A binder for this site on a WYL domain-containing protein from Paenibacillus faces a mixed chemical problem. Valine, methionine and tyrosine side chains lie among charged arginine, lysine and glutamate, across strands, loops and a short helix. Covering nonpolar surface is generally favorable, but any polar group that loses its water along the way needs a new partner.

The target sequence is: MLPWQKYTGRMVEIIYGDRSGQFSKRMIVIRSVQPDFIRAYCMERGAVRCFAIDRILAVQPVPSVKRTPSTSARQRELA

The starting binder is an antibody Fv with these heavy and light variable domains: VH: QVQLVQSGAEVKKPGASVKVSCKAFGYTDNDYVIHWVRQAPGQGLEWVGWILIEDGVANYAQKFQGRVTMTRDTSISTAYMELSRLRSDDTAVYYCARHAEGANALDIWGQGTMVTVSS VL: DIQMTQSPSSVSASVGDRVTIACRASESISNKLNWYQQRPGKAPQLLIYAASTLQSGVPSRFSGSGSGTDFTLTINSLQPEDFATYYCQQSGFLYFTFGGGTKLEIK

Every structure and binding outcome here is computed, and none is measured. Binder residues carry H: for the heavy chain or L: for the light chain, and target residues have no prefix. Numbering runs sequentially along each chain and follows no antibody scheme.

In the starting model, CDR-H2 lays H:Trp50 against Met11 and Met43, H:Leu52 against Val29 and Tyr41, and H:Val57 against Gly9, Val29 and Val65. H:Asp31 and H:Asp55 form salt bridges with Arg31, while CDR-H3 meets the helix from Met43 to Arg45. The light chain touches Val62 through L:Leu94. Each round mutates the running best, which at first is this design.

Round 1 changes H:Leu52 to Gln in CDR-H2, and the prediction is a large impairment of binding. Leucine rests on the strand residues Val29 and Tyr41, whereas the glutamine variant cannot be placed on the target with confidence. Glutamine is similar in size but ends in a polar amide, which probably makes it a poor partner for this nonpolar patch. Leucine stays.

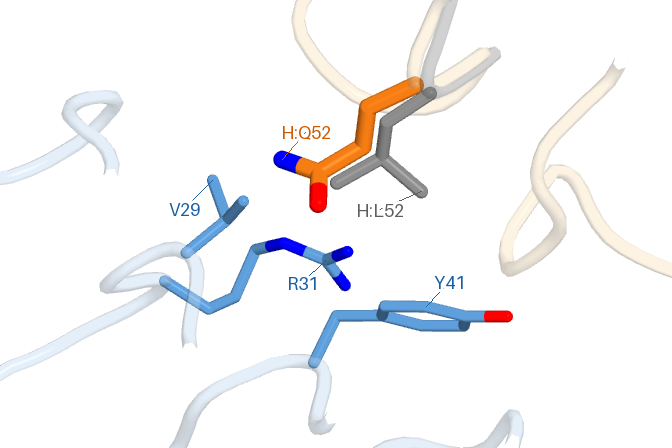
H:Leu52 to Gln is overlaid on the earlier pose beside Val29, Arg31 and Tyr41, with the old side chain gray, the new one orange and target residues blue. Here and below, any dashes link polar atoms that lie close in one sampled model; the discussion ignores those that don't recur across predictions.

If you change H:Asp55 to Gln in round 2, predicted binding goes down sharply. This CDR-H2 aspartate lies against Arg31 and pairs with its positive charge. Glutamine can form hydrogen bonds but is neutral, so the missing salt bridge is a likely cause, although the variant gives no reliable pose to inspect. The mutation is dropped.

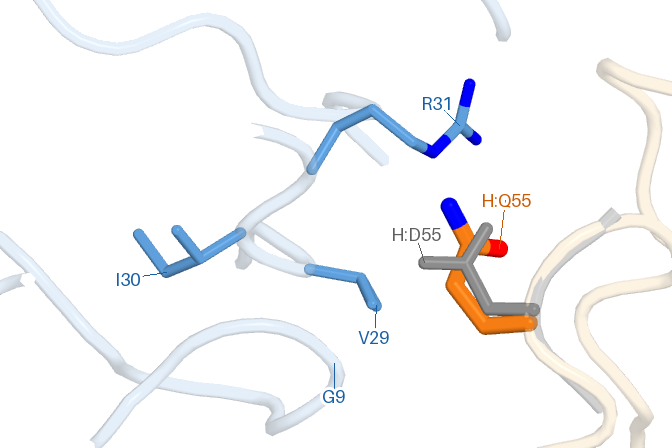
H:Asp55 to Gln is overlaid on the earlier pose near Gly9, Val29 and Arg31.

Carrying H:Tyr32 to Phe, H:Leu52 to Arg and H:Ala103 to Ser, the round 3 variant is predicted to be a far weaker binder than the running best. H:Tyr32 in CDR-H1 only grazes Tyr41, and H:Ala103 in CDR-H3 only grazes the helix. The model finds no convincing arrangement for the variant. A charge in place of the leucine on Val29 and Tyr41 is the natural suspect after round 1, but the three effects cannot be separated. None is kept.

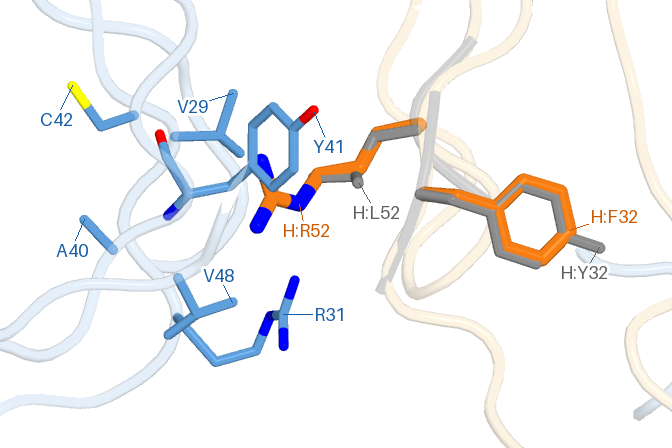
H:Leu52 to Arg and H:Tyr32 to Phe are overlaid on the earlier pose near Val29, Arg31, Tyr41 and Val48.

In round 4, the H:Ala58 to Ile variant is improved in predicted binding. The small CDR-H2 alanine hardly reaches the target loop from Ser64 to Lys66. Isoleucine lies against Lys66 and Thr68, and its backbone now forms a hydrogen bond with that of Lys66. Side chains branched at the beta carbon favor an extended backbone, so isoleucine may both add contact surface and help the two main chains pair. This variant becomes the running best.

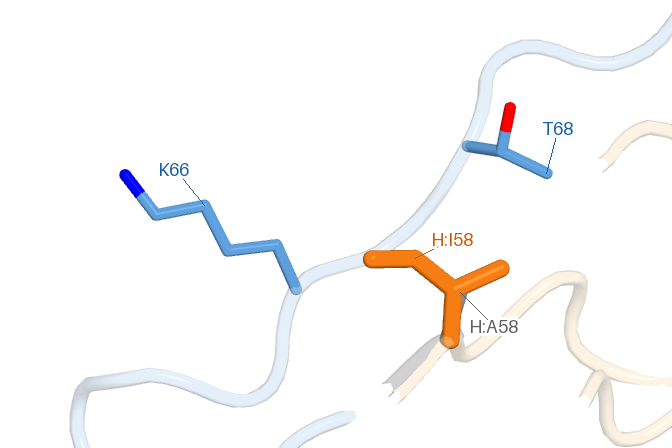
H:Ala58 to Ile is shown with Lys66 and Thr68.

Round 5 changes H:His99 to Gln in CDR-H3, a probable impairment according to the model. Both residues form a hydrogen bond with the backbone of Met43, but only histidine also packs against that residue. The ring's flat surface seems to matter in its own right, and a new contact between H:Asp55 and Val29 does not make up the difference. Histidine stays.

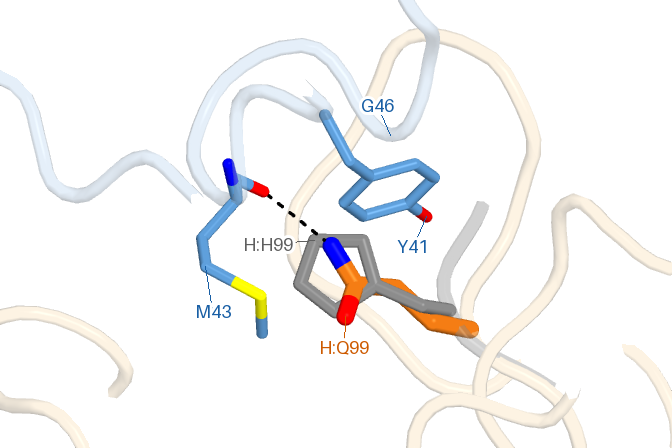
H:His99 to Gln is shown with Tyr41, Met43 and Gly46.

If you change H:Glu101 to Arg in round 6, computed binding falls steeply. This CDR-H3 glutamate only brushes Arg45 and Gly46, and the variant has no trustworthy pose, so direct contacts explain little. Charges act over a distance, however, and a positive one near Arg45 may be repelled. The running best is unchanged.

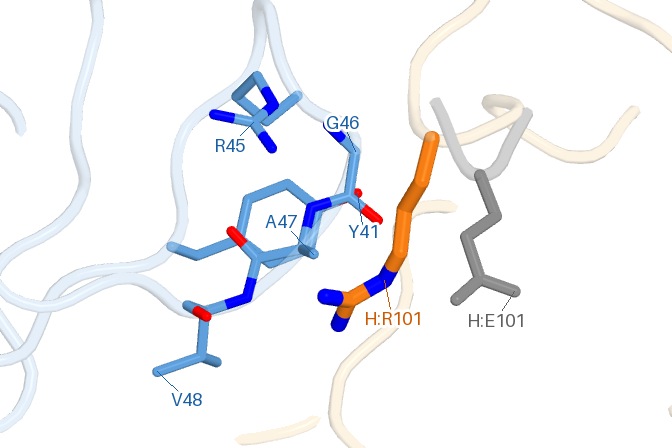
H:Glu101 to Arg is overlaid on the earlier pose near Tyr41, Arg45, Gly46 and Ala47.

With L:Lys32 changed to Glu in round 7, the binder is expected to be weaker than the running best. The CDR-L1 lysine sits at the fringe of Lys25 and Glu44, and glutamate keeps only a faint contact with Glu44. Bringing two acids together may be the cost. H:Val33 gains contact with Met43 and H:Val57 with Val65, but these do not rescue the variant, and lysine is retained.

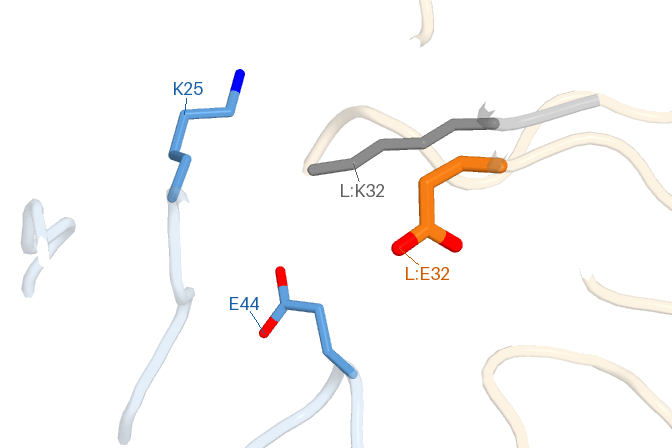
L:Lys32 to Glu is shown with Lys25 and Glu44.

In round 8, the variant combining H:Val57 to Tyr, H:Glu101 to Phe and L:Gly92 to Glu is severely impaired in modelled binding. Beforehand, H:Val57 rests on Val29, H:Glu101 skims Arg45 and Gly46, and L:Gly92 in CDR-L3 skims Lys25. Afterward, the binder's position is uncertain. Tyrosine may be too bulky beside Val29, or the acid near Arg45 may be missed, but no single mutation can be blamed. All three are discarded.

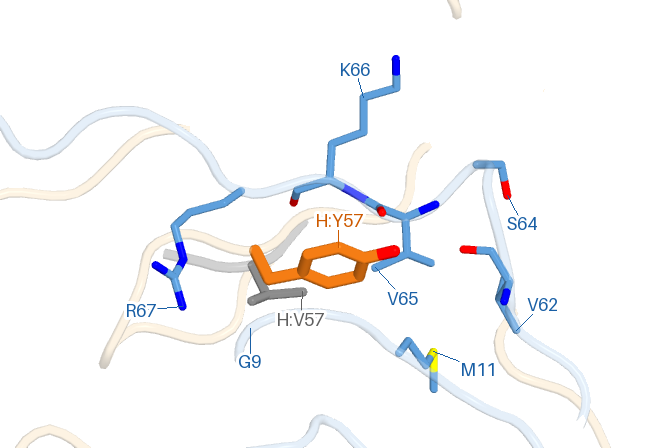
H:Val57 to Tyr is overlaid on the earlier pose near Gly9, Met11, Val65 and Lys66.

Round 9 brings H:Glu54 to Met, H:Val57 to Ile and H:Ala103 to Ile, for a predicted improvement. H:Met54 lies along Arg31 as the glutamate did, a reminder that arginine offers packing surface as well as charge. H:Ile57 reaches both Val29 and Val65, where the valine of the running best rests only on Val29. H:Ile103 remains at the edge of Glu44 and Arg45.

Elsewhere, H:Asp31 gains contact with Tyr41, H:Val33 with Met43 and H:Trp50 with Val65. H:Asp55 loses its packing against Arg31 while keeping the salt bridge, and L:Leu94 leaves Val62. A closer nonpolar fit could explain the gain, though this round alone cannot divide the credit. All three mutations enter the running best.

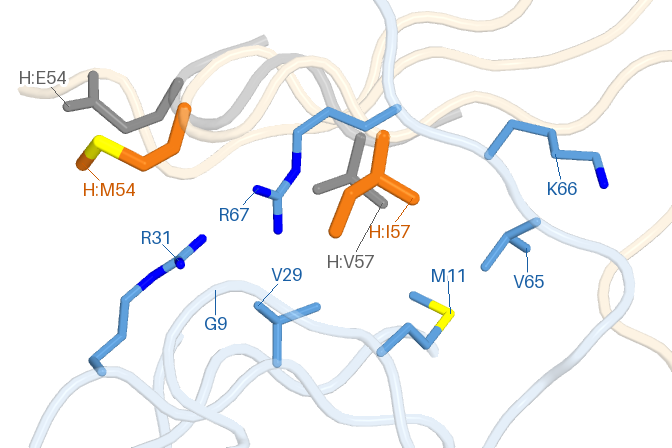
H:Val57 to Ile and H:Glu54 to Met are shown with Met11, Val29, Arg31 and Val65.

If you change H:Asp55 to Ser, H:Gly56 to Thr and H:Ile57 to Leu in round 10, predicted binding drops a long way. This stretch of CDR-H2 supplies a salt bridge to Arg31, a main-chain hydrogen bond with Thr68, and packing against Val29 and Val65. No dependable pose emerges for the variant. Serine removes the charge, threonine restricts a backbone that glycine leaves free, and leucine moves the branch point, so any of them could contribute. None is carried forward.

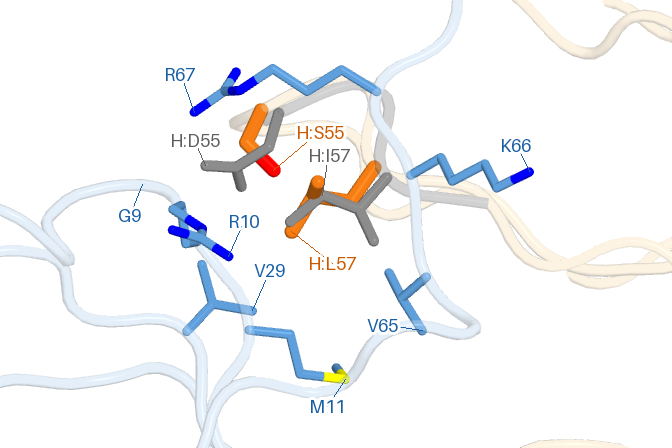
H:Ile57 to Leu and H:Asp55 to Ser are shown with Gly9, Met11, Val29 and Val65.

Carrying H:Val33 to Lys in round 11, the binder is predicted to be much weaker than the running best. The CDR-H1 valine nestles against Tyr41 and Met43, and with lysine the model cannot settle on a complex. A long, charged side chain probably fits badly against an aromatic ring and a methionine, with no acid to pair with. Valine stays.

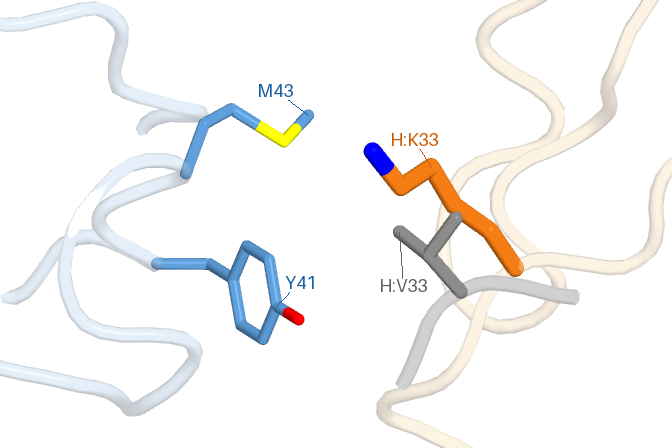
H:Val33 to Lys is shown with Tyr41 and Met43.

In round 12, the variant with H:Ile58 to Thr, H:Ile103 to Gly and H:Asn104 to Arg is about unchanged in computed binding. Threonine, also beta-branched, keeps the main-chain pairing with Lys66 and adds a hydrogen bond to that backbone, but gives up the packing against Lys66 and Thr68. H:Gly103 stays marginal to the helix. H:Arg104 retains the asparagine's contact with Glu44, adds a salt bridge to it and reaches Met43.

Meanwhile, H:Gly56 gains a hydrogen bond to Thr68 and H:Val33 loses contact with Met43. Gains and losses may cancel, and new polar bonds must also repay the cost of shedding water. The running best stands.

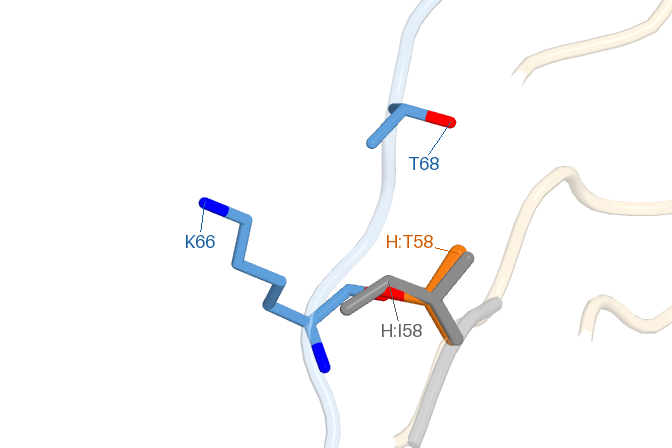
H:Ile58 to Thr is shown with Lys66 and Thr68.

Round 13 changes H:Asp55 to Glu, and the model points to an impairment. Glutamate preserves the salt bridge and even adds packing against Val29 and Arg31, but H:Asp31 loses contact with Tyr41 and L:Leu94 with Met43. The extra methylene may nudge the binder out of its seat. Taken with round 2, this suggests that both charge and length matter here, and aspartate is kept.

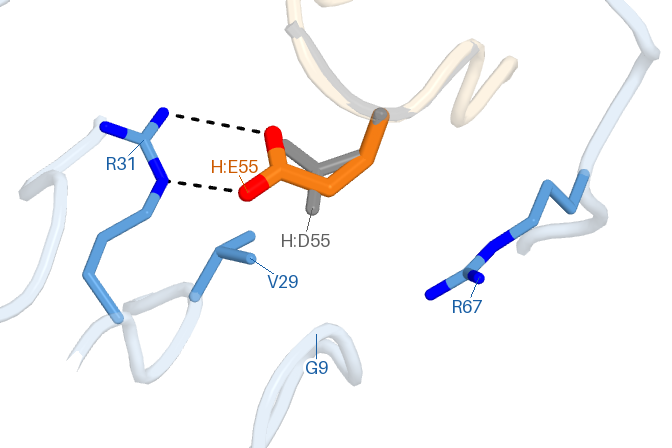
H:Asp55 to Glu is shown with Gly9, Val29, Arg31 and Arg67.

If you change H:Val33 to Thr in round 14, predicted binding goes down by a wide margin. Threonine has nearly the shape of valine, with a hydroxyl in place of one methyl. It forms a hydrogen bond to Tyr41 but loses the packing against Tyr41 and Met43, and a new contact between H:Glu101 and Ala47 does not compensate. Since lysine also fares badly, this position appears to need a nonpolar side chain. The mutation is dropped.

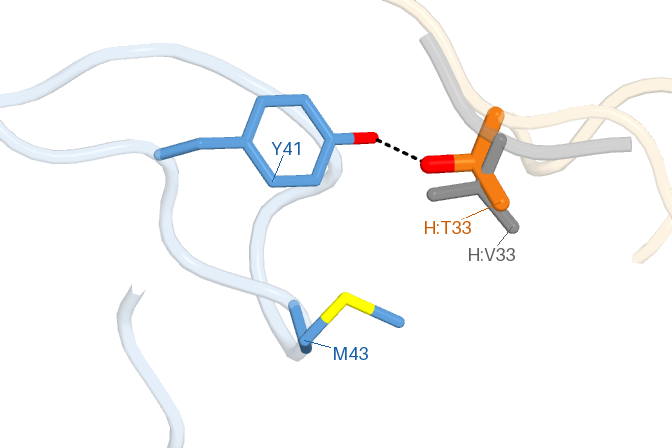
H:Val33 to Thr is shown with Tyr41 and Met43.

Carrying H:Glu101 to Arg, which recurs in round 15 on the newer background, the binder is expected to be weaker than the running best. The loss is milder than in round 6, and this time there is a pose, in which arginine brushes Arg45 and Gly46 just as glutamate does. The contacts do not explain the result, though repulsion from Arg45 would fit both rounds. Glutamate stays.

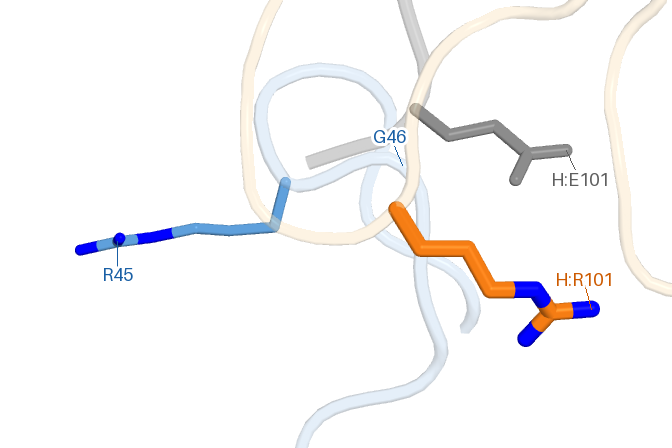
H:Glu101 to Arg is shown with Arg45 and Gly46.

In round 16, the H:Ile103 to Ala variant is improved in predicted binding. Either residue makes only glancing contact with Glu44 and Arg45, so the contacts offer no clear reason. The mutation does undo one part of round 9 in isolation, which suggests that the earlier gain comes from H:Met54, H:Ile57 or both. A favorable group of mutations can thus hide an unfavorable member. Alanine is carried forward.

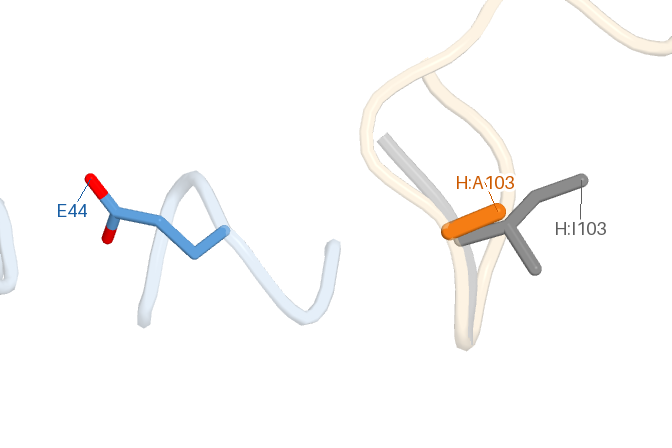
H:Ile103 to Ala is shown with Glu44.

This variant is the overall best and is predicted to bind far better than the start. It differs by H:Glu54 to Met, H:Val57 to Ile and H:Ala58 to Ile, all in CDR-H2.

Its sequence is: VH: QVQLVQSGAEVKKPGASVKVSCKAFGYTDNDYVIHWVRQAPGQGLEWVGWILIMDGIINYAQKFQGRVTMTRDTSISTAYMELSRLRSDDTAVYYCARHAEGANALDIWGQGTMVTVSS VL: DIQMTQSPSSVSASVGDRVTIACRASESISNKLNWYQQRPGKAPQLLIYAASTLQSGVPSRFSGSGSGTDFTLTINSLQPEDFATYYCQQSGFLYFTFGGGTKLEIK

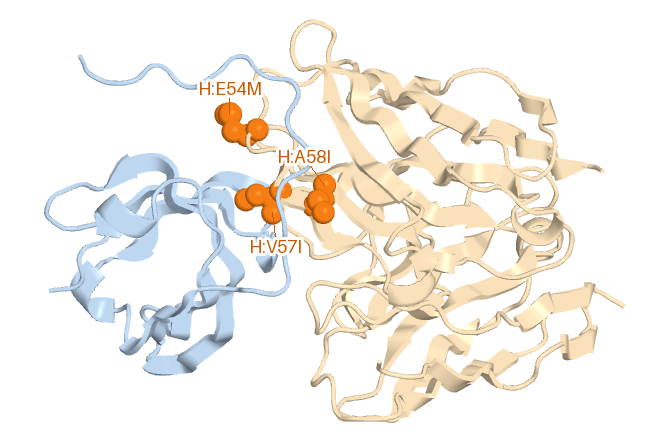
The whole final complex shows the target in pale blue and the binder in pale orange, with the side chains of H:Met54, H:Ile57 and H:Ile58 as orange spheres.

For this target, the predictions favor a nonpolar center built from H:Val33, H:Trp50, H:Leu52 and H:Ile57, covering Met11, Val29, Tyr41, Met43 and Val65, with L:Leu94 alongside on Met11 and Met27. At Arg31 they favor the short acid H:Asp55, accompanied by a salt bridge from H:Asp31 and packing from H:Met54. The loop from Lys66 to Thr68 is held by main-chain pairing with H:Gly56 and H:Ile58, whose branched side chain adds packing. At the helix, the ring of H:His99 engages Met43, H:Gly102 pairs with the backbone of Arg45, and alanine is preferred to isoleucine at H:103.

The predictions disfavor polar or charged side chains at H:33 and H:52, a neutral amide or longer acid at H:55, and glutamine at H:99. They also disfavor charge reversals at H:101 and L:32, which place like charges near Arg45 and Glu44 even though direct contact there is slight.